The site on bacterial large ribosomal subunit protein bL27 poses an awkward chemical problem. Its loops are rich in proline and glycine, so much of what they offer a partner is bare backbone and small nonpolar rings. Beside them lie a tyrosine, a few aliphatic side chains and the flexible positive charges of arginine and lysine. A binder has to cover the nonpolar surface without leaving the polar groups stranded.

The target sequence is MGRKKQGNGRDSNPKRRGVKVFDGQIVKPGNIIIRQKGTHFVPGPGTYMGSDCTIHAAREGMVVFSTTKGKKLISVVSPTTA

The starting design, a helical minibinder of 76 residues, is PSVEDITLEIFAMNQEAARSMSRDELQAYLMTRAVRALKRNFGRPPSHAEIVEVDRLLERYLAAERAAIAEYRRRQ

The predicted pose of the binder on its target:
Amino acid sequence: MGRKKQGNGRDSNPKRRGVKVFDGQIVKPGNIIIRQKGTHFVPGPGTYMGSDCTIHAAREGMVVFSTTKGKKLISVVSPTTA
Amino acid sequence: PSVEDITLEIFAMNQEAARSMSRDELQAYLMTRAVRALKRNFGRPPSHAEIVEVDRLLERYLAAERAAIAEYRRRQ
Repeated sequence: MGRKKQGNGRDSNPKRRGVKVFDGQIVKPGNIIIRQKGTHFVPGPGTYMGSDCTIHAAREGMVVFSTTKGKKLISVVSPTTA
Repeated sequence: PSVEDITLEIFAMNQEAARSMSRDELQAYLMTRAVRALKRNFGRPPSHAEIVEVDRLLERYLAAERAAIAEYRRRQ
């Protein structure tokens, strides 16, 4: 790589991709659930996607990861629902 | 326009698409579009309180629609 120390003053590593919370964790409105560069995960109930494809919680609740028709879905549900 | 006005419009505009989506896909689809519309209409990102209100409104609208459909089916 060019300069491996160059990023010291700024995001020295753009790695912040990936899951920020685990399945079953409690989140609050605005919390980031996953940062991604594309739409590998799509938003489900209780979440929304920002312009940078980051998925955020829209409500307080428990994060649920699921797969629907080959798509990875992220939802936020009430931990006492059901 | 208010948060409720914008949210209701998004819900109403997407009723045809709603018939081809699963419930889980639809709620998030509407949520994403409503948040975008709020940002556009207000000229700023919506607050966390506004996001919560949109989510609550959409859940209410979808729940009412489901209840109406279930009632109709019960009468058939």

All structures and outcomes described here are model predictions, and none comes from an experiment.

The binder meets the target with helices 2 and 3. Helix 2 runs past the target's P43–G46 loop and the strand carrying Y48 and M49, while helix 3 covers target P29, G30, A58 and R59 and shares Y48. Each mutant is made from the running best, initially the starting design, and judged against it.

D55F, in binder helix 3, scores below the running best. The aspartate lies against target A58 and R59 and forms a salt bridge with the arginine. With phenylalanine, the binder cannot be placed reliably, so there are no new contacts to read. The likely cost is the lost charge pair, perhaps compounded by the bulk of the ring.

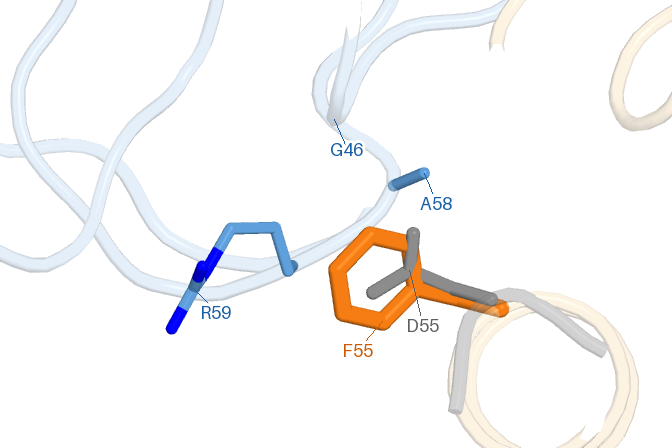
Binder edit D55F near target G46, A58 and R59, with the old side chain in gray, the new one in orange and the target's residues in blue. In every panel, a dashed line is a polar contact in that particular model; the description keeps to bonds found in a majority of the models.

D24V, early in binder helix 2, is predicted to be harmless but brings no gain. The aspartate rests against target P45 and L73, whereas valine keeps only P45. A small nonpolar side chain is a reasonable neighbor for a proline ring, and the carboxylate appears to contribute little here. The running best keeps D24.

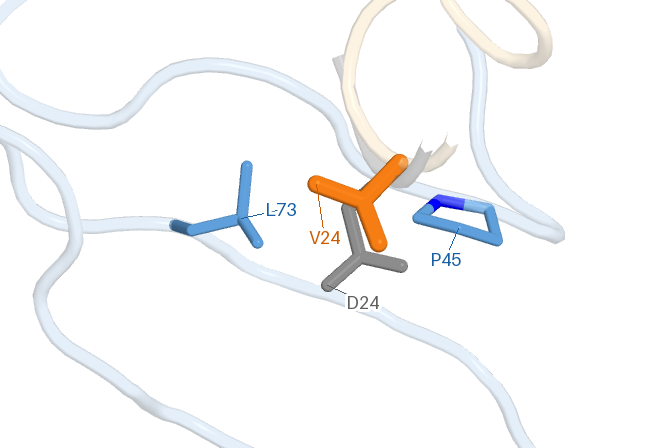
Binder edit D24V beside target P45 and L73.

T32M, further along binder helix 2, underperforms in silico. Threonine makes a hydrogen bond to the backbone of target M49, and the methionine mutant yields no trustworthy model of the complex. A short hydroxyl-bearing side chain suits a close approach to a strand's backbone, and a long thioether is probably a poor substitute in both size and polarity.

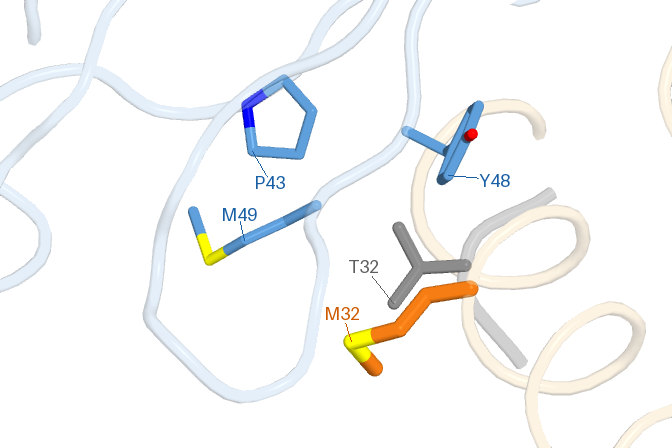
Binder edit T32M with target P43, Y48 and M49.

The helix 2 edit Q27R is computed to be unfavorable. The binder's glutamine sits on target P45 and hydrogen-bonds to the backbone of G46, but with arginine the docking becomes uncertain. A longer, positive side chain may be unwelcome near target R59, though without a dependable structure that remains a guess.

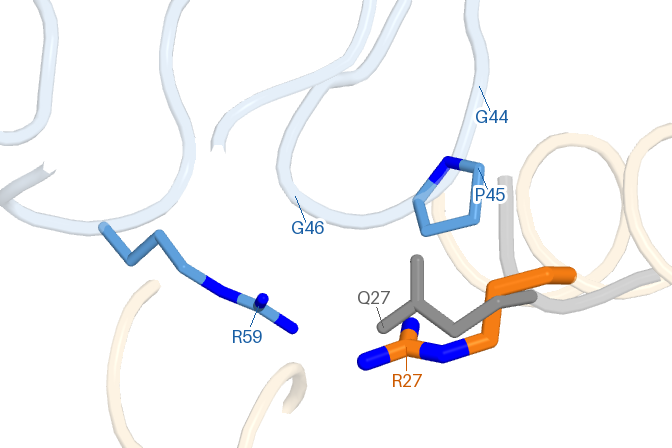
Binder edit Q27R with target G44, P45, G46 and R59.

A28G, at the next position in binder helix 2, outperforms the running best in silico by a wide margin. Alanine presses against target P43 and G44, while glycine only grazes P43, G44, P45 and T47. The hydrogen bond from binder Q27 to the target G46 backbone also disappears, so added contact does not explain the gain. Glycine usually costs a helix some stability, but here removing the methyl group may let the helix settle against the loop without crowding. The edit is carried forward.

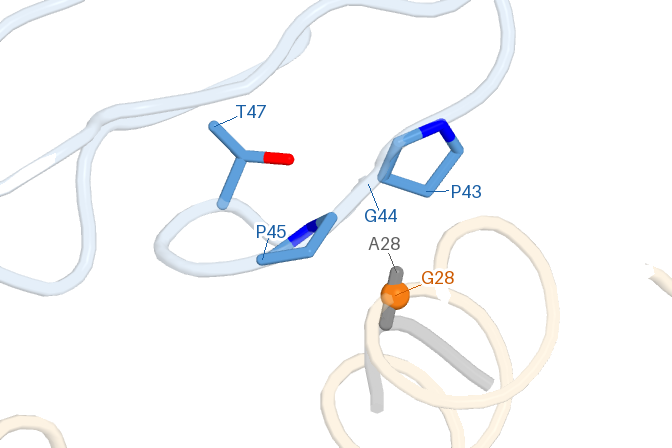
Binder edit A28G facing target P43, G44, P45 and T47.

D55G, in binder helix 3, is predicted to impair binding severely. Glycine makes no lasting contact with the target, giving up both the packing against A58 and R59 and the salt bridge. Binder H48 gains a hydrogen bond to the backbone of target P29, which evidently does not compensate. Since a large replacement and a minimal one both fall short, the aspartate's charge and reach seem to be what matter, although glycine may also loosen the helix.

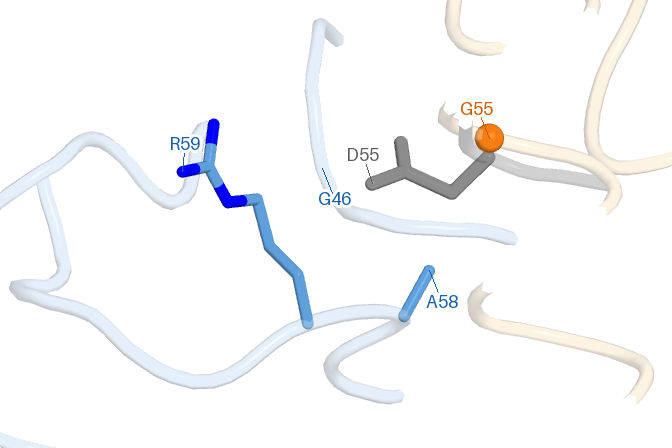
Binder edit D55G near target G46, A58 and R59.

With T32W in helix 2, the binder scores far below the running best. In this background, threonine both packs against target M49 and hydrogen-bonds to its backbone. Tryptophan retains the packing but loses the bond, and a new hydrogen bond from the backbone of binder S20 to target K69 does not rescue it. Taken with the methionine mutant, this suggests that nonpolar bulk cannot stand in for a compact polar contact.

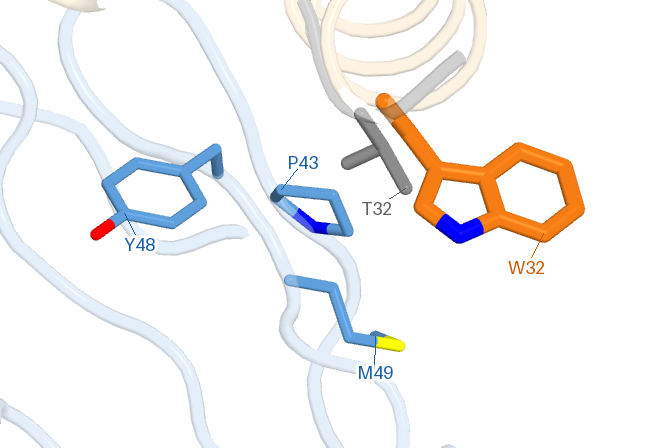
Binder edit T32W with target P43, Y48 and M49.

G28F is computed to be strongly unfavorable. Where the binder's glycine lightly brushes target P43 to P45 and T47, phenylalanine leaves the complex without a well-defined arrangement. If even a methyl group crowds this part of helix 2 against the target, a benzyl group would presumably force the two surfaces apart.

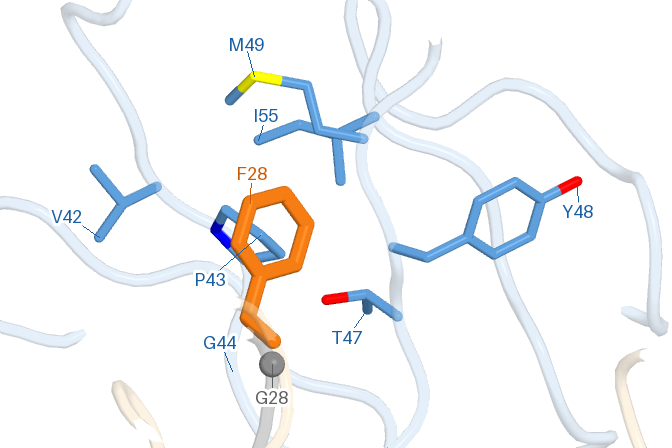
Binder edit G28F, laid onto the earlier design's pose, with target V42, P43, G44, T47, Y48, M49 and I55.

I10V, in binder helix 1, is predicted to improve binding. Neither isoleucine nor valine makes a sustained contact with the target, so the interface offers no explanation. Trimming one carbon while keeping a branched, nonpolar side chain might adjust how helix 1 supports the other helices, but that is conjecture. The running best now carries both A28G and I10V.

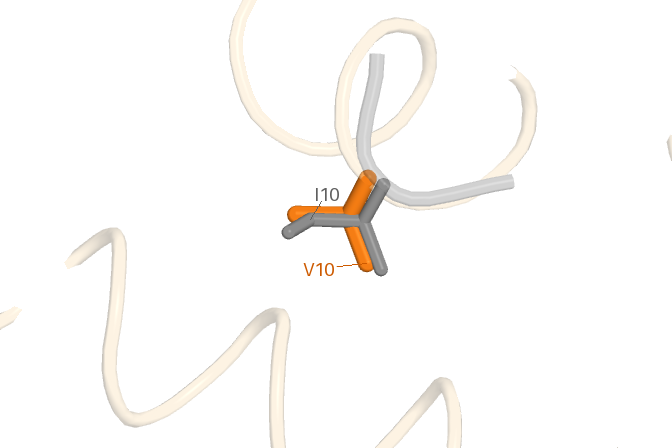
Binder edit I10V, with no target residue close enough to be drawn.

M21I, in the binder loop leading into helix 2, underperforms badly in silico. Neither side chain engages the target steadily, yet nearby binder D24 loses its packing against target P45. The effect is probably indirect. Isoleucine branches close to the backbone where methionine is slender and flexible, so it may reshape the loop and shift the start of the helix.

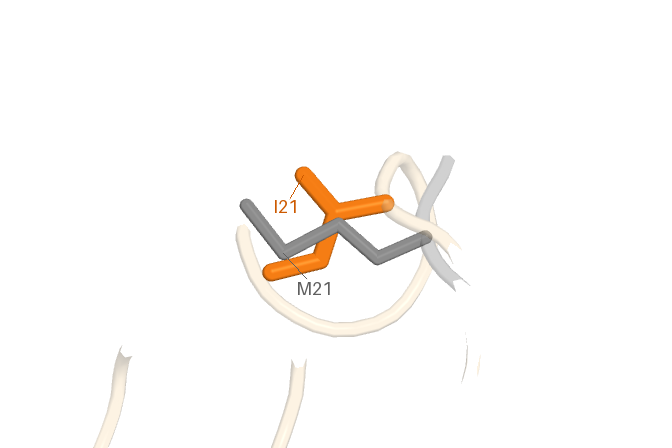
Binder edit M21I, with no target residue near enough to appear.

E25D, near the start of binder helix 2, is predicted to be very harmful. In the running best, the glutamate lies along target K71 and forms a salt bridge with it. Aspartate has only glancing contact with target V42, P43, K71 and L73, and the bridge is gone. The charge is unchanged and the chain is just one methylene shorter, which points to reach as the requirement.

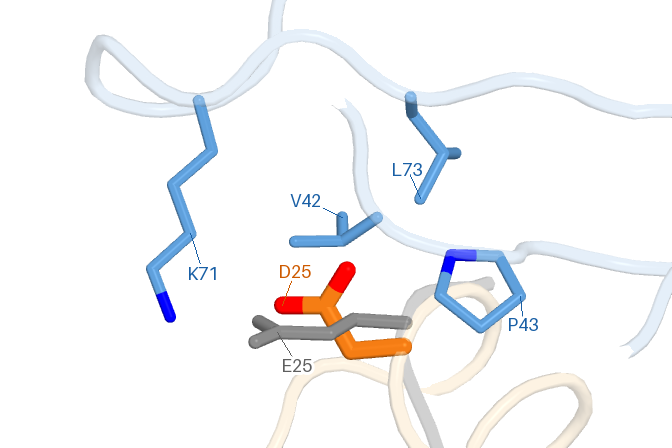
Binder edit E25D with target V42, P43, K71 and L73.

The G28H mutant scores far below the running best. Glycine's light touch on target P43 to P45 and T47 gives way to a binder with no clear placement. Histidine is more polar than phenylalanine and can form hydrogen bonds, yet it also fares very poorly, so the trouble looks like size more than polarity.

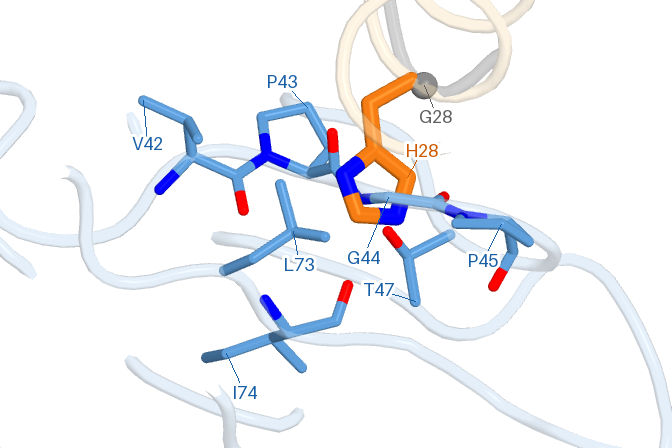
Binder edit G28H, laid onto the earlier design's pose, with target V42, P43, G44, P45, T47, L73 and I74.

I51V, in binder helix 3, scores about level with the running best. Valine packs against target Y48 and A58 as isoleucine does, and binder E25 picks up a contact with target L73. This nonpolar patch seems adequately covered by either branched side chain. With no clear advantage to the edit, I51 stays.

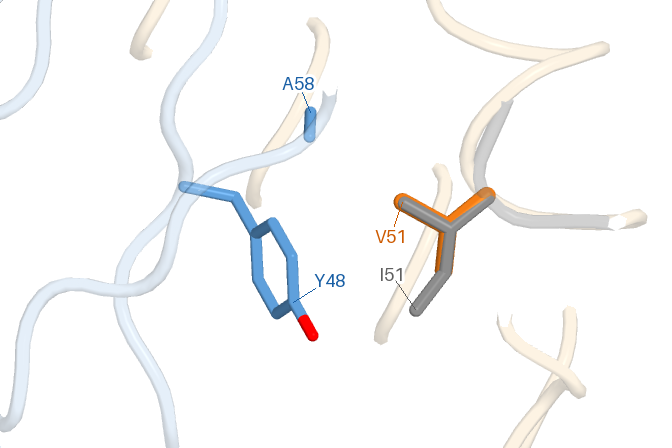
Binder edit I51V against target Y48 and A58.

S22Y, in the binder loop before helix 2, is computed to be highly unfavorable. Serine scarcely reaches target T68, whereas tyrosine lies against both T68 and K69. The contacts alone do not account for the loss, since the mutant touches more of the target here. Accommodating the ring may strain the loop or displace the adjoining helix.

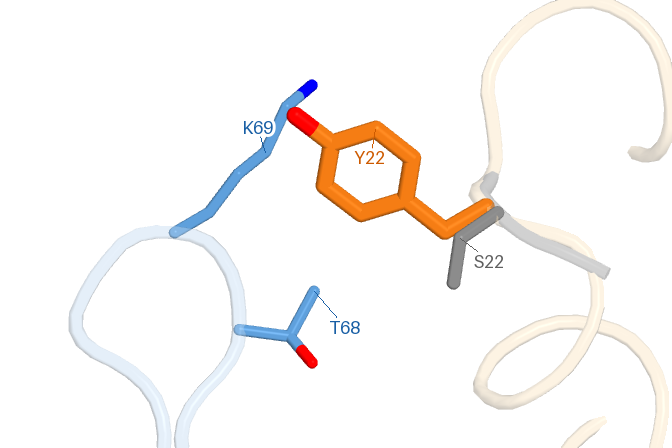
Binder edit S22Y beside target T68 and K69.

E59Y, in binder helix 3, is predicted to be essentially neutral. The glutamate forms a salt bridge with target R59, and tyrosine has no persistent contact to replace it. That bridge appears dispensable, plausibly because binder D55 already pairs with the same arginine and also packs against it. The edit is not kept.

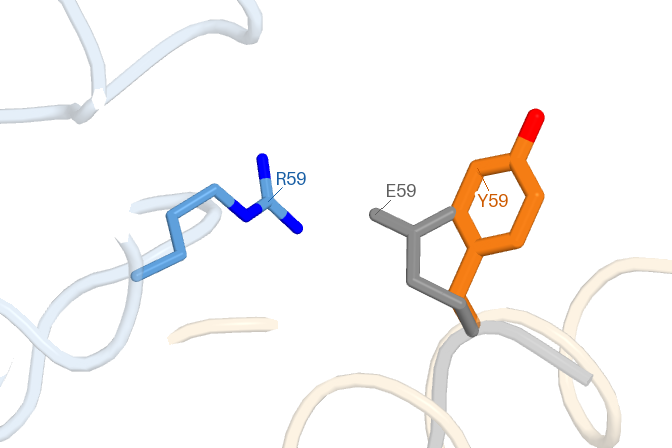
Binder edit E59Y beside target R59.

G28L is predicted to impair binding sharply. Glycine lets binder helix 2 skim the target loop and T47, while leucine gives no credible docked structure. An aliphatic side chain thus joins the aromatic and polar rings, and alanine also ranks well behind glycine. The simplest reading is that there is no comfortable room for any side chain here.

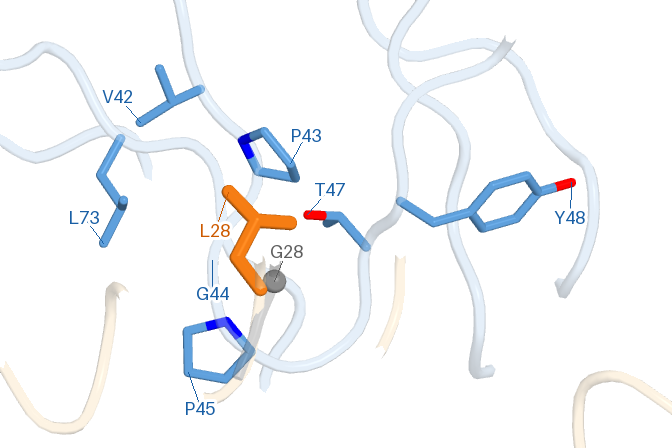
Binder edit G28L, laid onto the earlier design's pose, with target V42, P43, G44, P45, T47, Y48 and L73.

E25F, in binder helix 2, underperforms heavily in silico. Phenylalanine spreads across target V42, T68, K69, K71 and L73, but it cannot form the glutamate's salt bridge with K71. Aspartate has the charge without the length, and phenylalanine has size without the charge. Together they suggest that this position needs a carboxylate held out far enough to meet the lysine.

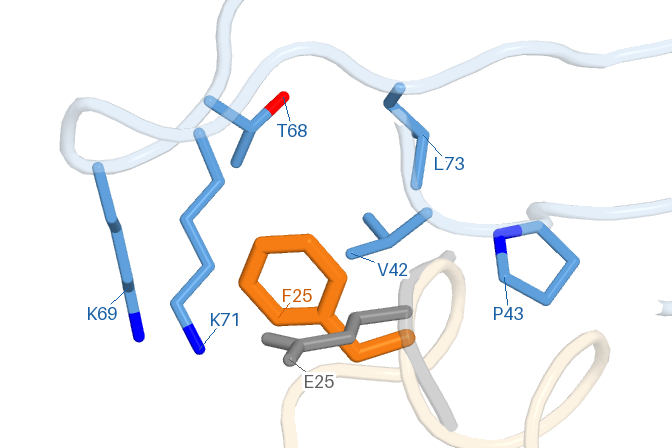
Binder edit E25F with target V42, T68, K69, K71 and L73.

The best design overall is the starting binder with A28G and I10V. It scores far above the start, and its interface is predicted with confidence.

Its sequence is PSVEDITLEVFAMNQEAARSMSRDELQGYLMTRAVRALKRNFGRPPSHAEIVEVDRLLERYLAAERAAIAEYRRRQ

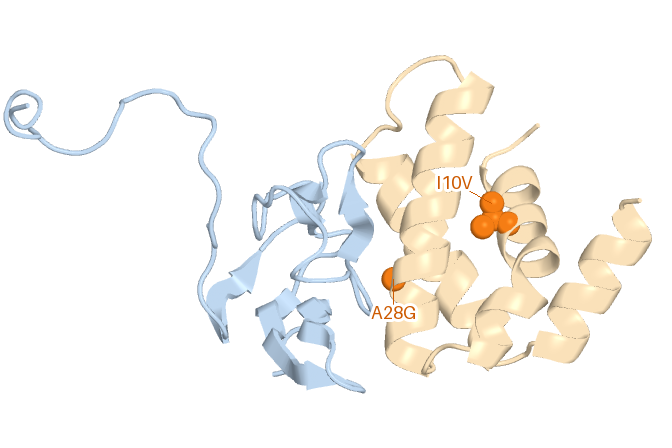
The whole final complex, with the target in pale blue, the binder in pale orange and the side chains that differ from the start as orange spheres.

The predictions favor a binder whose helix 2 passes close to the target's P43–P45 loop, with glycine at binder position 28. Around that approach they favor polar side chains of particular lengths: glutamate at binder 25 to reach target K71, threonine at binder 32 for the backbone of target M49, and aspartate at binder 55 against target A58 and R59. Nonpolar cover for target Y48 comes from binder M31, V35 and I51, with valine serving about as well at 51. Binder H48 and V52 meet target P29, although they, like M31 and V35, are untested. Against target P45, glutamine is preferred to arginine at binder 27. There is more freedom at binder 24, which accepts valine, and at binder 59, which accepts tyrosine.

The changes to avoid are a side chain at binder 28, bulk at 32, and loss of the salt bridges made by 25 and 55, even in exchange for broader packing. Residues with little or no target contact also matter to predicted binding: valine is favored over isoleucine at binder 10, and the loop before helix 2 does far better with M21 and S22 than with isoleucine and tyrosine in their respective places.